User: The target is a Nitrospira protein containing a transcriptional coactivator p15 (PC4) C-terminal domain.

Target sequence: MAPQDKKPKPVTTLRCSGIKASIWKNEGMNGPFYNVTVTRSYKGQDGVWKNSESFGLADLEALLVVAQQAKLWVTERSER

Starting antibody Fv, numbered sequentially along each chain: VH: QVQLQESGPGLVKPSQTLSLTCSFSGFSLTKSYVRYGWIRQPSGKGLEWLAYIKYNDKKFYNPSLKSRLTISKDTSKNQVSLKITSVTAADTAVYFCARAEDFAADYWGQGTLVTVSS VL: DIQMTQSTSSLSASVGDRVTITCRASQRITSVVAWYQQKPGKAVKLLIYYASNLHSGVPSRFSGSGSGTDYTLTISSLQQEDFATYFCQQGNIETYTFGQGTKLEIK

Computed backbone of the complex, before any changes:
Amino acid sequence: MAPQDKKPKPVTTLRCSGIKASIWKNEGMNGPFYNVTVTRSYKGQDGVWKNSESFGLADLEALLVVAQQAKLWVTERSER
Amino acid sequence: QVQLQESGPGLVKPSQTLSLTCSFSGFSLTKSYVRYGWIRQPSGKGLEWLAYIKYNDKKFYNPSLKSRLTISKDTSKNQVSLKITSVTAADTAVYFCARAEDFAADYWGQGTLVTVSS
Amino acid sequence: DIQMTQSTSSLSASVGDRVTITCRASQRITSVVAWYQQKPGKAVKLLIYYASNLHSGVPSRFSGSGSGTDYTLTISSLQQEDFATYFCQQGNIETYTFGQGTKLEIK
């Protein structure tokens, strides 16, 4: 689900082909923590770009790569 | 504000160890999301990343050179150092100190030339 | 073991031109791609990070794009101070690999 205009914006976005990982910073009672959302961007028949949370076989390699990079980003911000 | 200054030997004989030091000013080597390290450029050639180190001494090395590289830091002196063992003419280059955030080097020193020659 | 290739080693252009510099990865990578400007006697400057994000203080005529294997740096209206060598760099999976560079020269 894409963020609405009133929601916080992602602190960073990582992409591999049509796969997008958005990284969100949240403030918890024990300090900041990060969540990652992953979507597939595609152009609909009407020519408008859309997002999906479903991935075909061809998308799975890109999903793994972008998720690994997002994990590295979060890990670096979470280390003490 | 943030400044990086390389210091190196200028000339090193083959088979010896090349030692470099980078002095940082304008910030401390304590930010958890920042990497500090070294990139080199042989004359008329491209850039080659060598190593990064983090505040907690986690280290990252270029895999093709890893066996010859040692990166270290001295937080009290605000310095990062690199050693390259068993140097050859292929190690002749300008050596840059760098600070990286978001997997990109956002600050670079001016570079110091090291020549490996008899 | 990700190689970055800049197939064009030099370009000639005039002030006011739109210039595009390309970089190709040896395999599909994430958008962790940066662009740098190097001038003789000056510190290397970061221009673009995450493929398309403009670094603080970089003029808006610089832009980056690309995904997968193909990445580009564009200068929308070339200025006198933009004549330099430009490098791409990938930072995926804790390694950092640079392209060979593209020298932008006055026509």

All structures and effects discussed here are computed predictions, untested by experiment.

What does heavy-chain R35S with light-chain I29V do?

Expert: This mutant scores far below the starting design and has no reliable pose. Heavy-chain R35, in CDR-H1, forms a salt bridge with target E76 that serine cannot make. That loss may matter more than trimming light-chain I29, which only grazes the target.

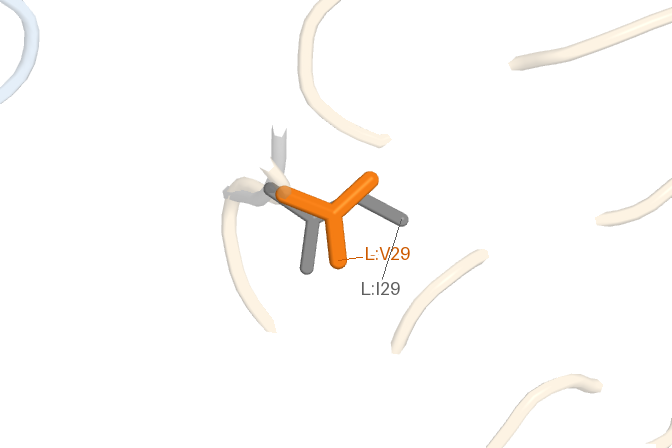
Light-chain I29V on the earlier pose, old side chain gray and new orange, with no target residue (otherwise blue) near enough to draw. Throughout, dashed lines are the polar contacts of just the one model drawn; a bond that most other predictions lack is treated as absent in the text.

User: What about heavy-chain Y33L/R35K/Y55F?

Expert: It is predicted to bind far worse. Originally, heavy-chain Y33 rests against target R77, and heavy-chain Y55, in CDR-H2, hydrogen-bonds to the target's R80 backbone. Lysine preserves the charge, but both tyrosine hydroxyls go, and no convincing complex emerges.

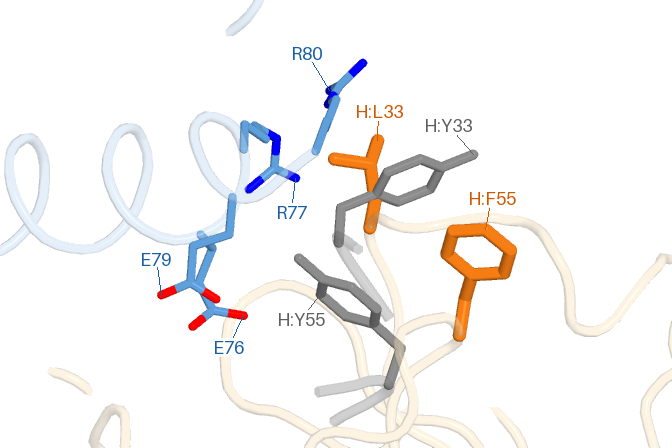
Heavy-chain Y33L/Y55F with target E76, R77, E79 and R80.

User: And heavy-chain R35N/D102Y with light-chain S31Q?

Expert: These are predicted to weaken binding greatly, leaving the pose uncertain. Heavy-chain D102, in CDR-H3, hydrogen-bonds to target W73 and pairs with R77, so salt bridges to both target E76 and R77 are forfeited. Glutamine might also disturb light-chain S31's backbone pairing with target R15.

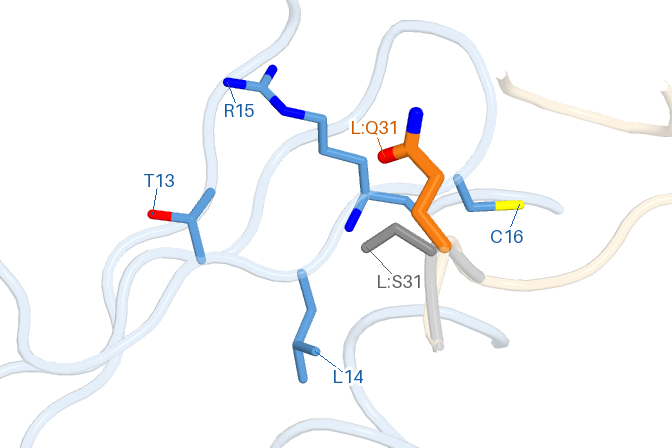
Light-chain S31Q on the earlier pose, beside target T13 through C16.

User: How does light-chain I29V/T30D/Y50Q fare?

Expert: It scores below the start. Light-chain T30, in CDR-L1, lies against target V65, V66 and Q69, whereas aspartate meets Q68 in a shifted pose. Light-chain Y50, in CDR-L2, covers target T12 and L14 and hydrogen-bonds to W73; glutamine merely brushes Q69. Lost nonpolar packing plausibly contributes.

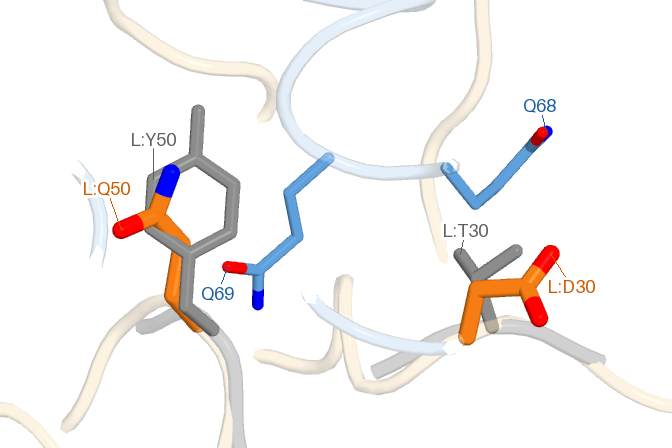
Light-chain T30D/Y50Q near target Q68 and Q69, with the old binder laid onto the new pose.

User: What happens with heavy-chain Y33L/F103D?

Expert: Binding is predicted to weaken sharply, and no clear pose remains. Heavy-chain F103, in CDR-H3, sits against target W73. Aspartate puts a charge in place of that ring, probably a poor match, while leucine removes the ring beside target R77.

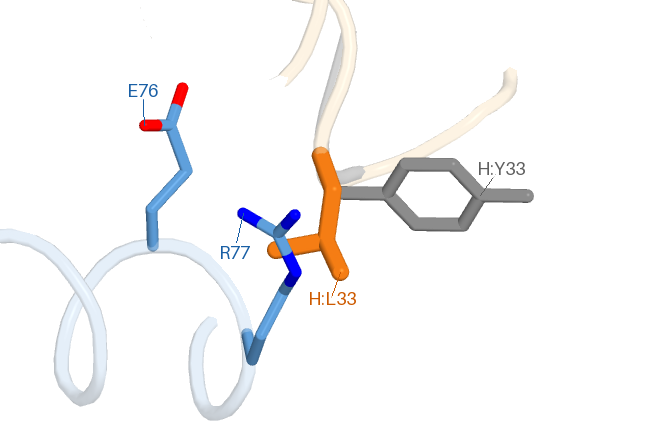
Heavy-chain Y33L on the earlier pose, with target E76 and R77.

User: And heavy-chain E101D with light-chain G91I/I93M?

Expert: This scores far below the start, without a dependable pose. In CDR-L3, light-chain G91 and I93 both hydrogen-bond through their backbones to target Q69, and a branched side chain replacing glycine may crowd that approach. Heavy-chain E101 only skims target R77.

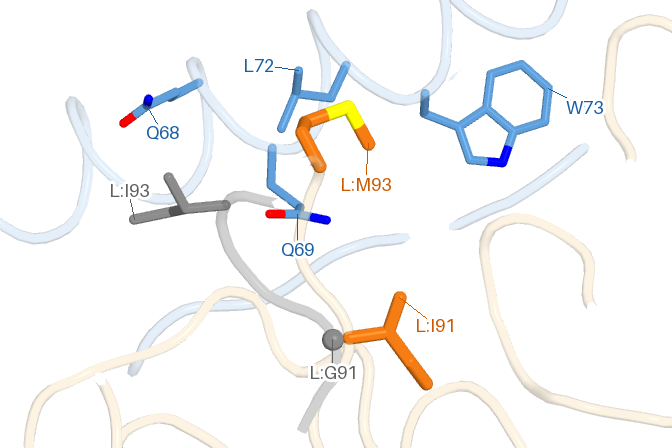
Light-chain G91I/I93M on the earlier pose, with target Q68, Q69, L72 and W73.

User: What about heavy-chain S32E/R35G with light-chain G91R?

Expert: The mutant is predicted to bind much worse and cannot be placed reliably. It removes a salt bridge to target E76 and adds an acid near E76 and E79, which probably repel it. Light-chain R91 also adds bulk where glycine approaches target Q69.

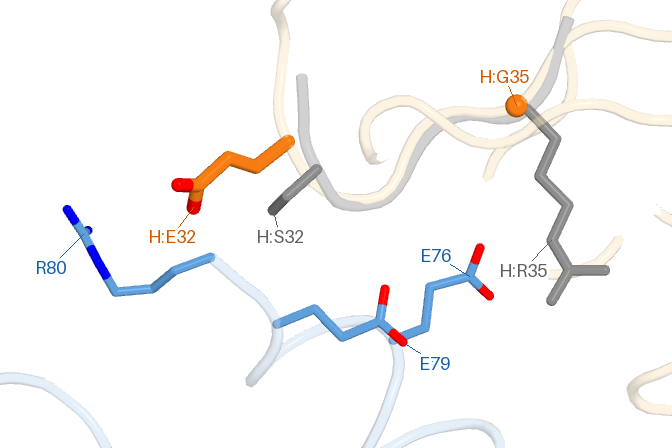
Heavy-chain S32E/R35G on the earlier pose, with target E76, E79 and R80.

User: How does heavy-chain R35P/Y55Q do?

Expert: It too scores far below the start, with its placement unresolved. Proline cannot pair with target E76 and may distort the binder's backbone, while glutamine may not reproduce tyrosine's hydrogen bond to target R80.

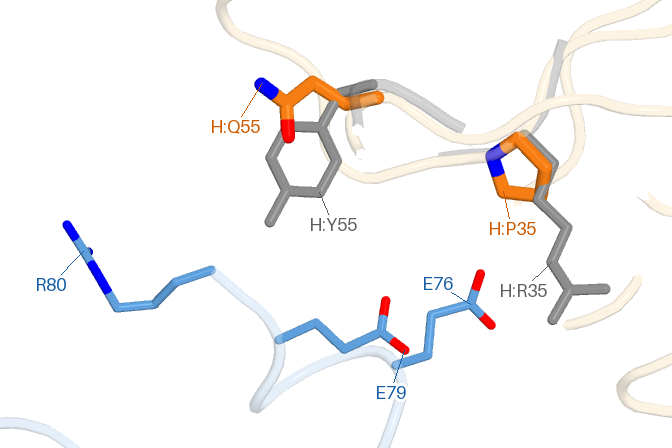
Heavy-chain R35P/Y55Q on the earlier pose, near target E76, E79 and R80.

User: And heavy-chain Y33D/F103W?

Expert: The pair is predicted to weaken binding severely. Aspartate removes the ring lying against target R77, and tryptophan may be too large for phenylalanine's place beside target W73. With no trustworthy pose, either could be responsible.

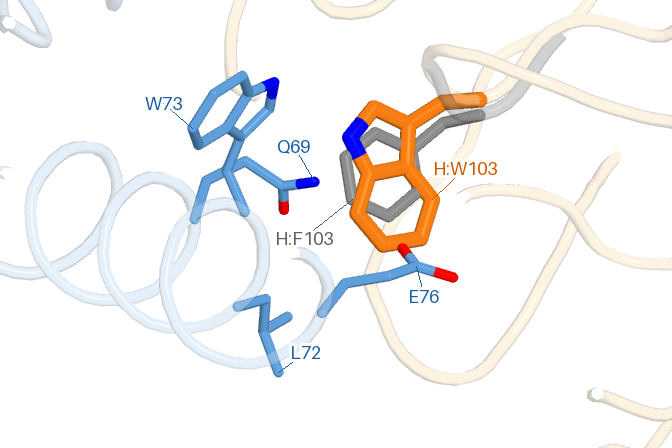
Heavy-chain F103W on the earlier pose, with target Q69, L72, W73 and E76.

User: What does heavy-chain R35N/Y55D/F103T do?

Expert: It is predicted to bind far worse, and no credible complex forms. The side chains meeting target E76, R80 and W73 all change together, and the binder becomes more negative opposite an acidic patch, a likely penalty.

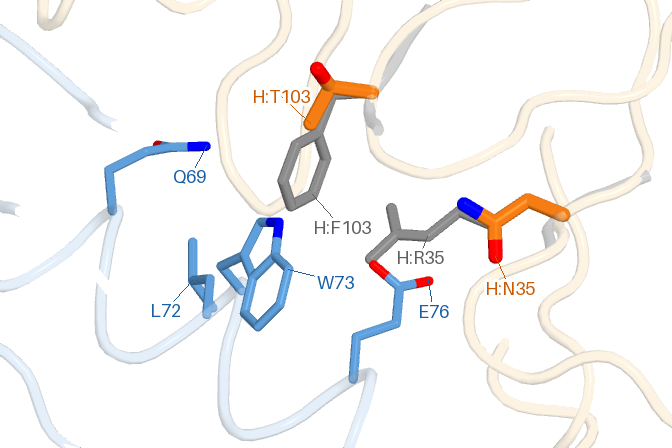
Heavy-chain R35N/F103T on the earlier pose, with target Q69, L72, W73 and E76.

User: What about heavy-chain K58N/E101D?

Expert: This mutant scores far below the start and lacks a settled pose. Heavy-chain K58 has no consistent target contact, and heavy-chain E101 hardly reaches target R77, so the starting contacts do not explain the drop.

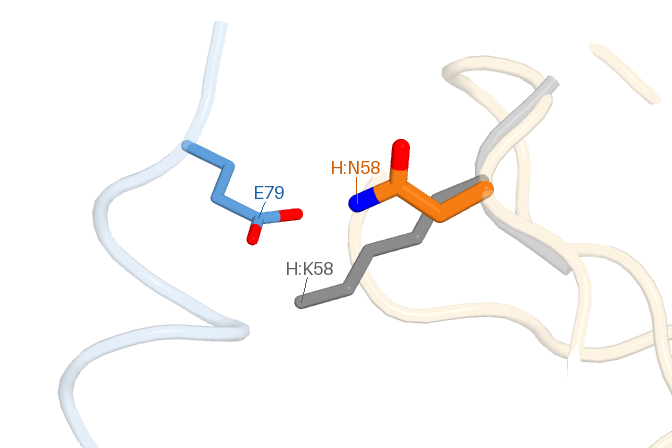
Heavy-chain K58N on the earlier pose, with target E79.

User: And heavy-chain S32D/D102S with light-chain T30S?

Expert: Predicted binding is much worse, so the start remains the working design. The pose is uncertain, but heavy-chain S102 cannot form the salt bridge to target R77, and heavy-chain D32 may repel target E76 and E79. Light-chain S30 also offers target V65 and V66 one less methyl group.

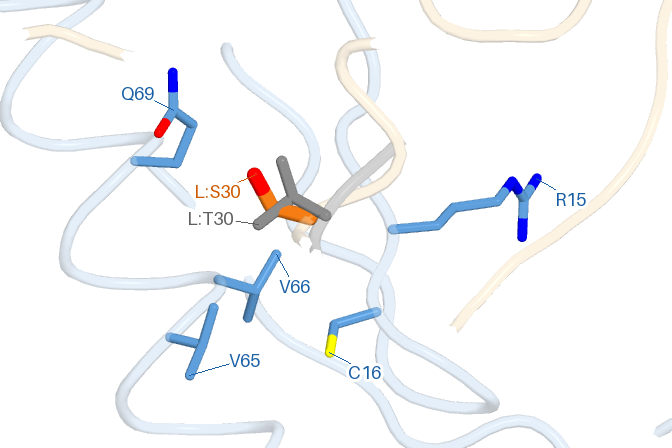
Light-chain T30S on the earlier pose, with target R15, C16, V65, V66 and Q69.

User: How does heavy-chain S32N with light-chain N92D fare?

Expert: It scores above the start and becomes the working design. Heavy-chain S32 only grazes target E76 and E79, whereas asparagine hydrogen-bonds to the target's R80 backbone. A neutral amide may suit this acidic neighborhood. Light-chain N92 brushes target Q69, and its replacement has no lasting contact.

The pose also shifts. Heavy-chain N56 gains a hydrogen bond to target E79, light-chain R28 trades target C16 for a salt bridge with E61, and the light-chain S31 backbone bonds to target Q69. Heavy-chain K54 and F103 lose their packing against target E76 and W73, respectively. Neither substitution can be credited alone.

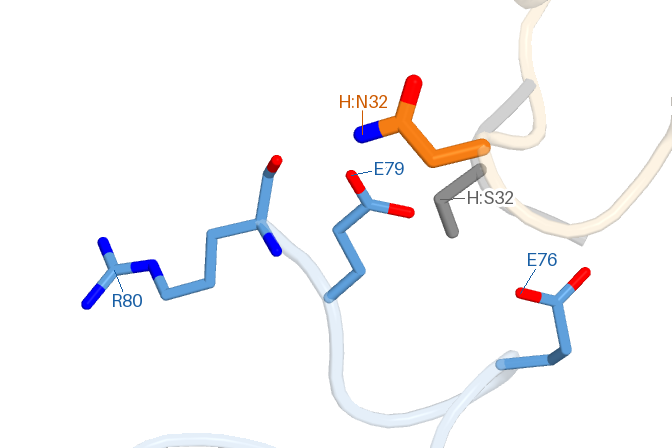
Heavy-chain S32N with target E76, E79 and R80.

User: What about heavy-chain N32K with light-chain T95L?

Expert: It is predicted to bind worse than the new working design. Lysine gives up the bond to target R80 and scarcely meets E76, despite their opposite charges. Hydrogen bonds from heavy-chain N56 to target E79 and light-chain N53 to target R15 also disappear. Light-chain position 95 makes no consistent contact either way.

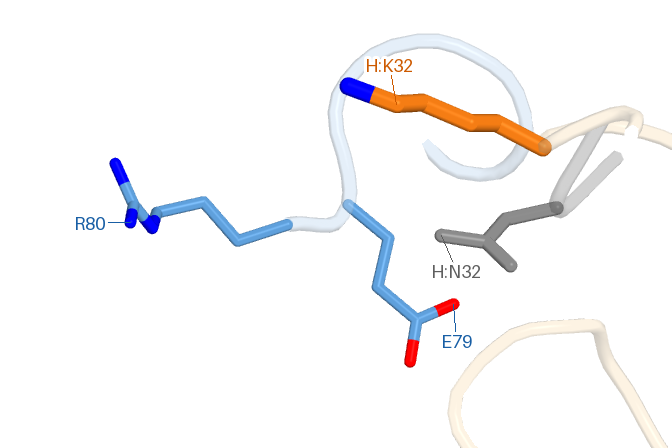
Heavy-chain N32K with target E79 and R80.

User: And light-chain T30N/S31N/I93L?

Expert: This scores far below the working design. Light-chain N30 now rests against target Q68, light-chain N31 keeps the backbone bond to target Q69 and adds contact with V65, and light-chain L93 stays against target L72. Light-chain N53 loses its bond to target R15, but the contacts hardly explain so large a fall.

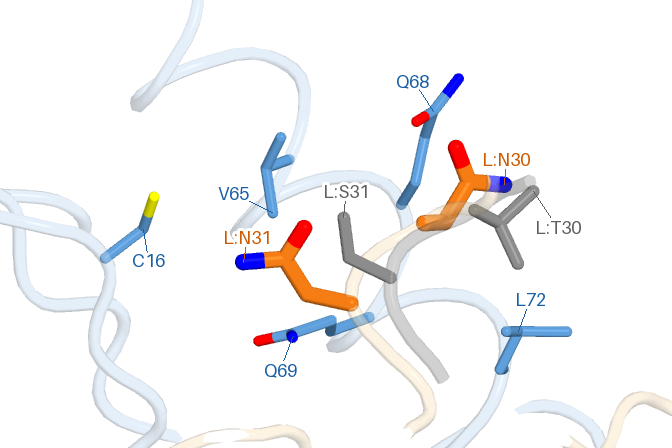
Light-chain T30N/S31N with target C16, V65, Q68, Q69 and L72.

User: What does heavy-chain D102L with light-chain N53V do?

Expert: It is predicted to weaken binding greatly, leaving no reliable pose. Leucine cannot replace aspartate's polar bonds to target W73 and R77. Light-chain N53 lies against target L14 and bonds to the R15 backbone, and valine's side chain cannot hydrogen-bond. Either site may need its polarity.

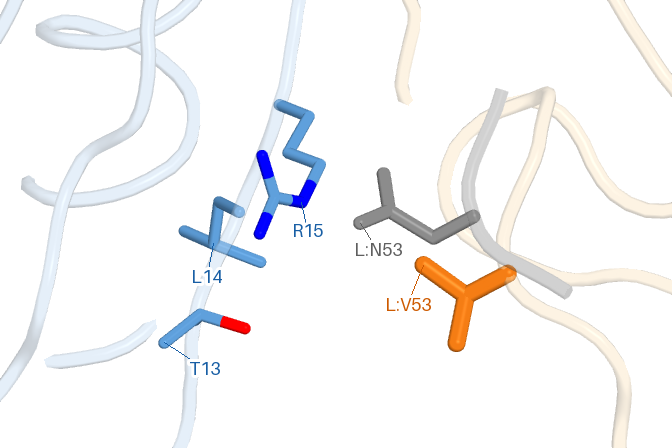
Light-chain N53V with target T13, L14 and R15.

User: How about heavy-chain Y33P with light-chain S31H/S52L?

Expert: The mutant scores below the working design. Proline keeps tyrosine's contact with target R77 but not E76, while histidine adds packing against target V65 and Q69. Light-chain positions 52 and 53 both lose hydrogen bonds to the target's R15 backbone, and light-chain Y50 loses one to target Q69. These losses may outweigh the gains, which include a bond from heavy-chain K54 to the target's E76 backbone.

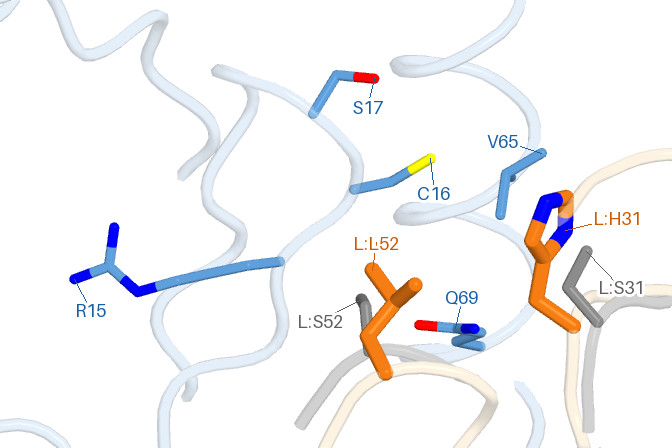
Light-chain S31H/S52L with target R15, C16, S17, V65 and Q69.

User: And light-chain T30N/N53K/I93L?

Expert: It is predicted to strengthen binding, and all three substitutions are kept. Light-chain N30 settles against target Q68 and L72, which threonine only skims. Light-chain K53 hydrogen-bonds to the target's T13 backbone in place of contacts with L14 and R15, and light-chain L93 reaches target T75 as well as L72.

Light-chain T30N/I93L also appears in the much poorer mutant containing S31N. The contrast suggests that light-chain S31N hurts, N53K helps, or both.

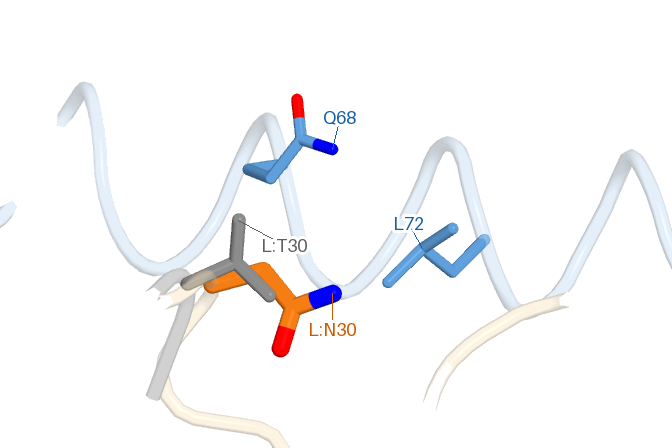
Light-chain T30N with target Q68 and L72.

User: Which design is best overall, and what does this target want?

Expert: The best carries heavy-chain S32N and light-chain T30N/N53K/N92D/I93L. It scores far above the start, with moderate confidence in its predicted interface.

Final sequence: VH: QVQLQESGPGLVKPSQTLSLTCSFSGFSLTKNYVRYGWIRQPSGKGLEWLAYIKYNDKKFYNPSLKSRLTISKDTSKNQVSLKITSVTAADTAVYFCARAEDFAADYWGQGTLVTVSS VL: DIQMTQSTSSLSASVGDRVTITCRASQRINSVVAWYQQKPGKAVKLLIYYASKLHSGVPSRFSGSGSGTDYTLTISSLQQEDFATYFCQQGDLETYTFGQGTKLEIK

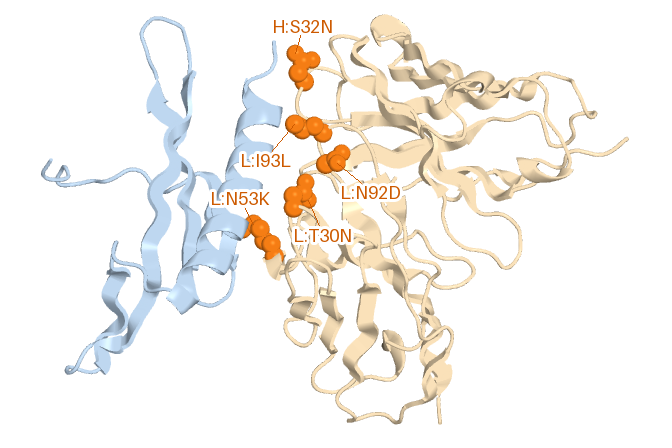
The final complex, target pale blue and binder pale orange, with side chains that differ from the start as orange spheres.

The predictions favor matched charges around the end of the target's helix: basic heavy-chain R35, K54 and K58 facing target E76 and E79, and acidic heavy-chain E101 and D102 facing target R77. Heavy-chain D102 also bonds to target W73, and light-chain R28 pairs with target E61 earlier in the helix.

Along that helix, they favor aromatic heavy-chain Y33 and F103 and light-chain Y50, with light-chain N30 and nonpolar L93 against target L72. A small light-chain S31 offers its backbone to target Q69, while polar light-chain S52 and K53 hydrogen-bond to the target's strand backbone. At heavy-chain position 32, a neutral amide appears preferable to either charge.

Since every mutant combines substitutions, individual preferences are inferences. Still, the predictions argue against replacing heavy-chain R35 or D102, shortening heavy-chain E101, exchanging the interface aromatics, or enlarging light-chain S31 or G91.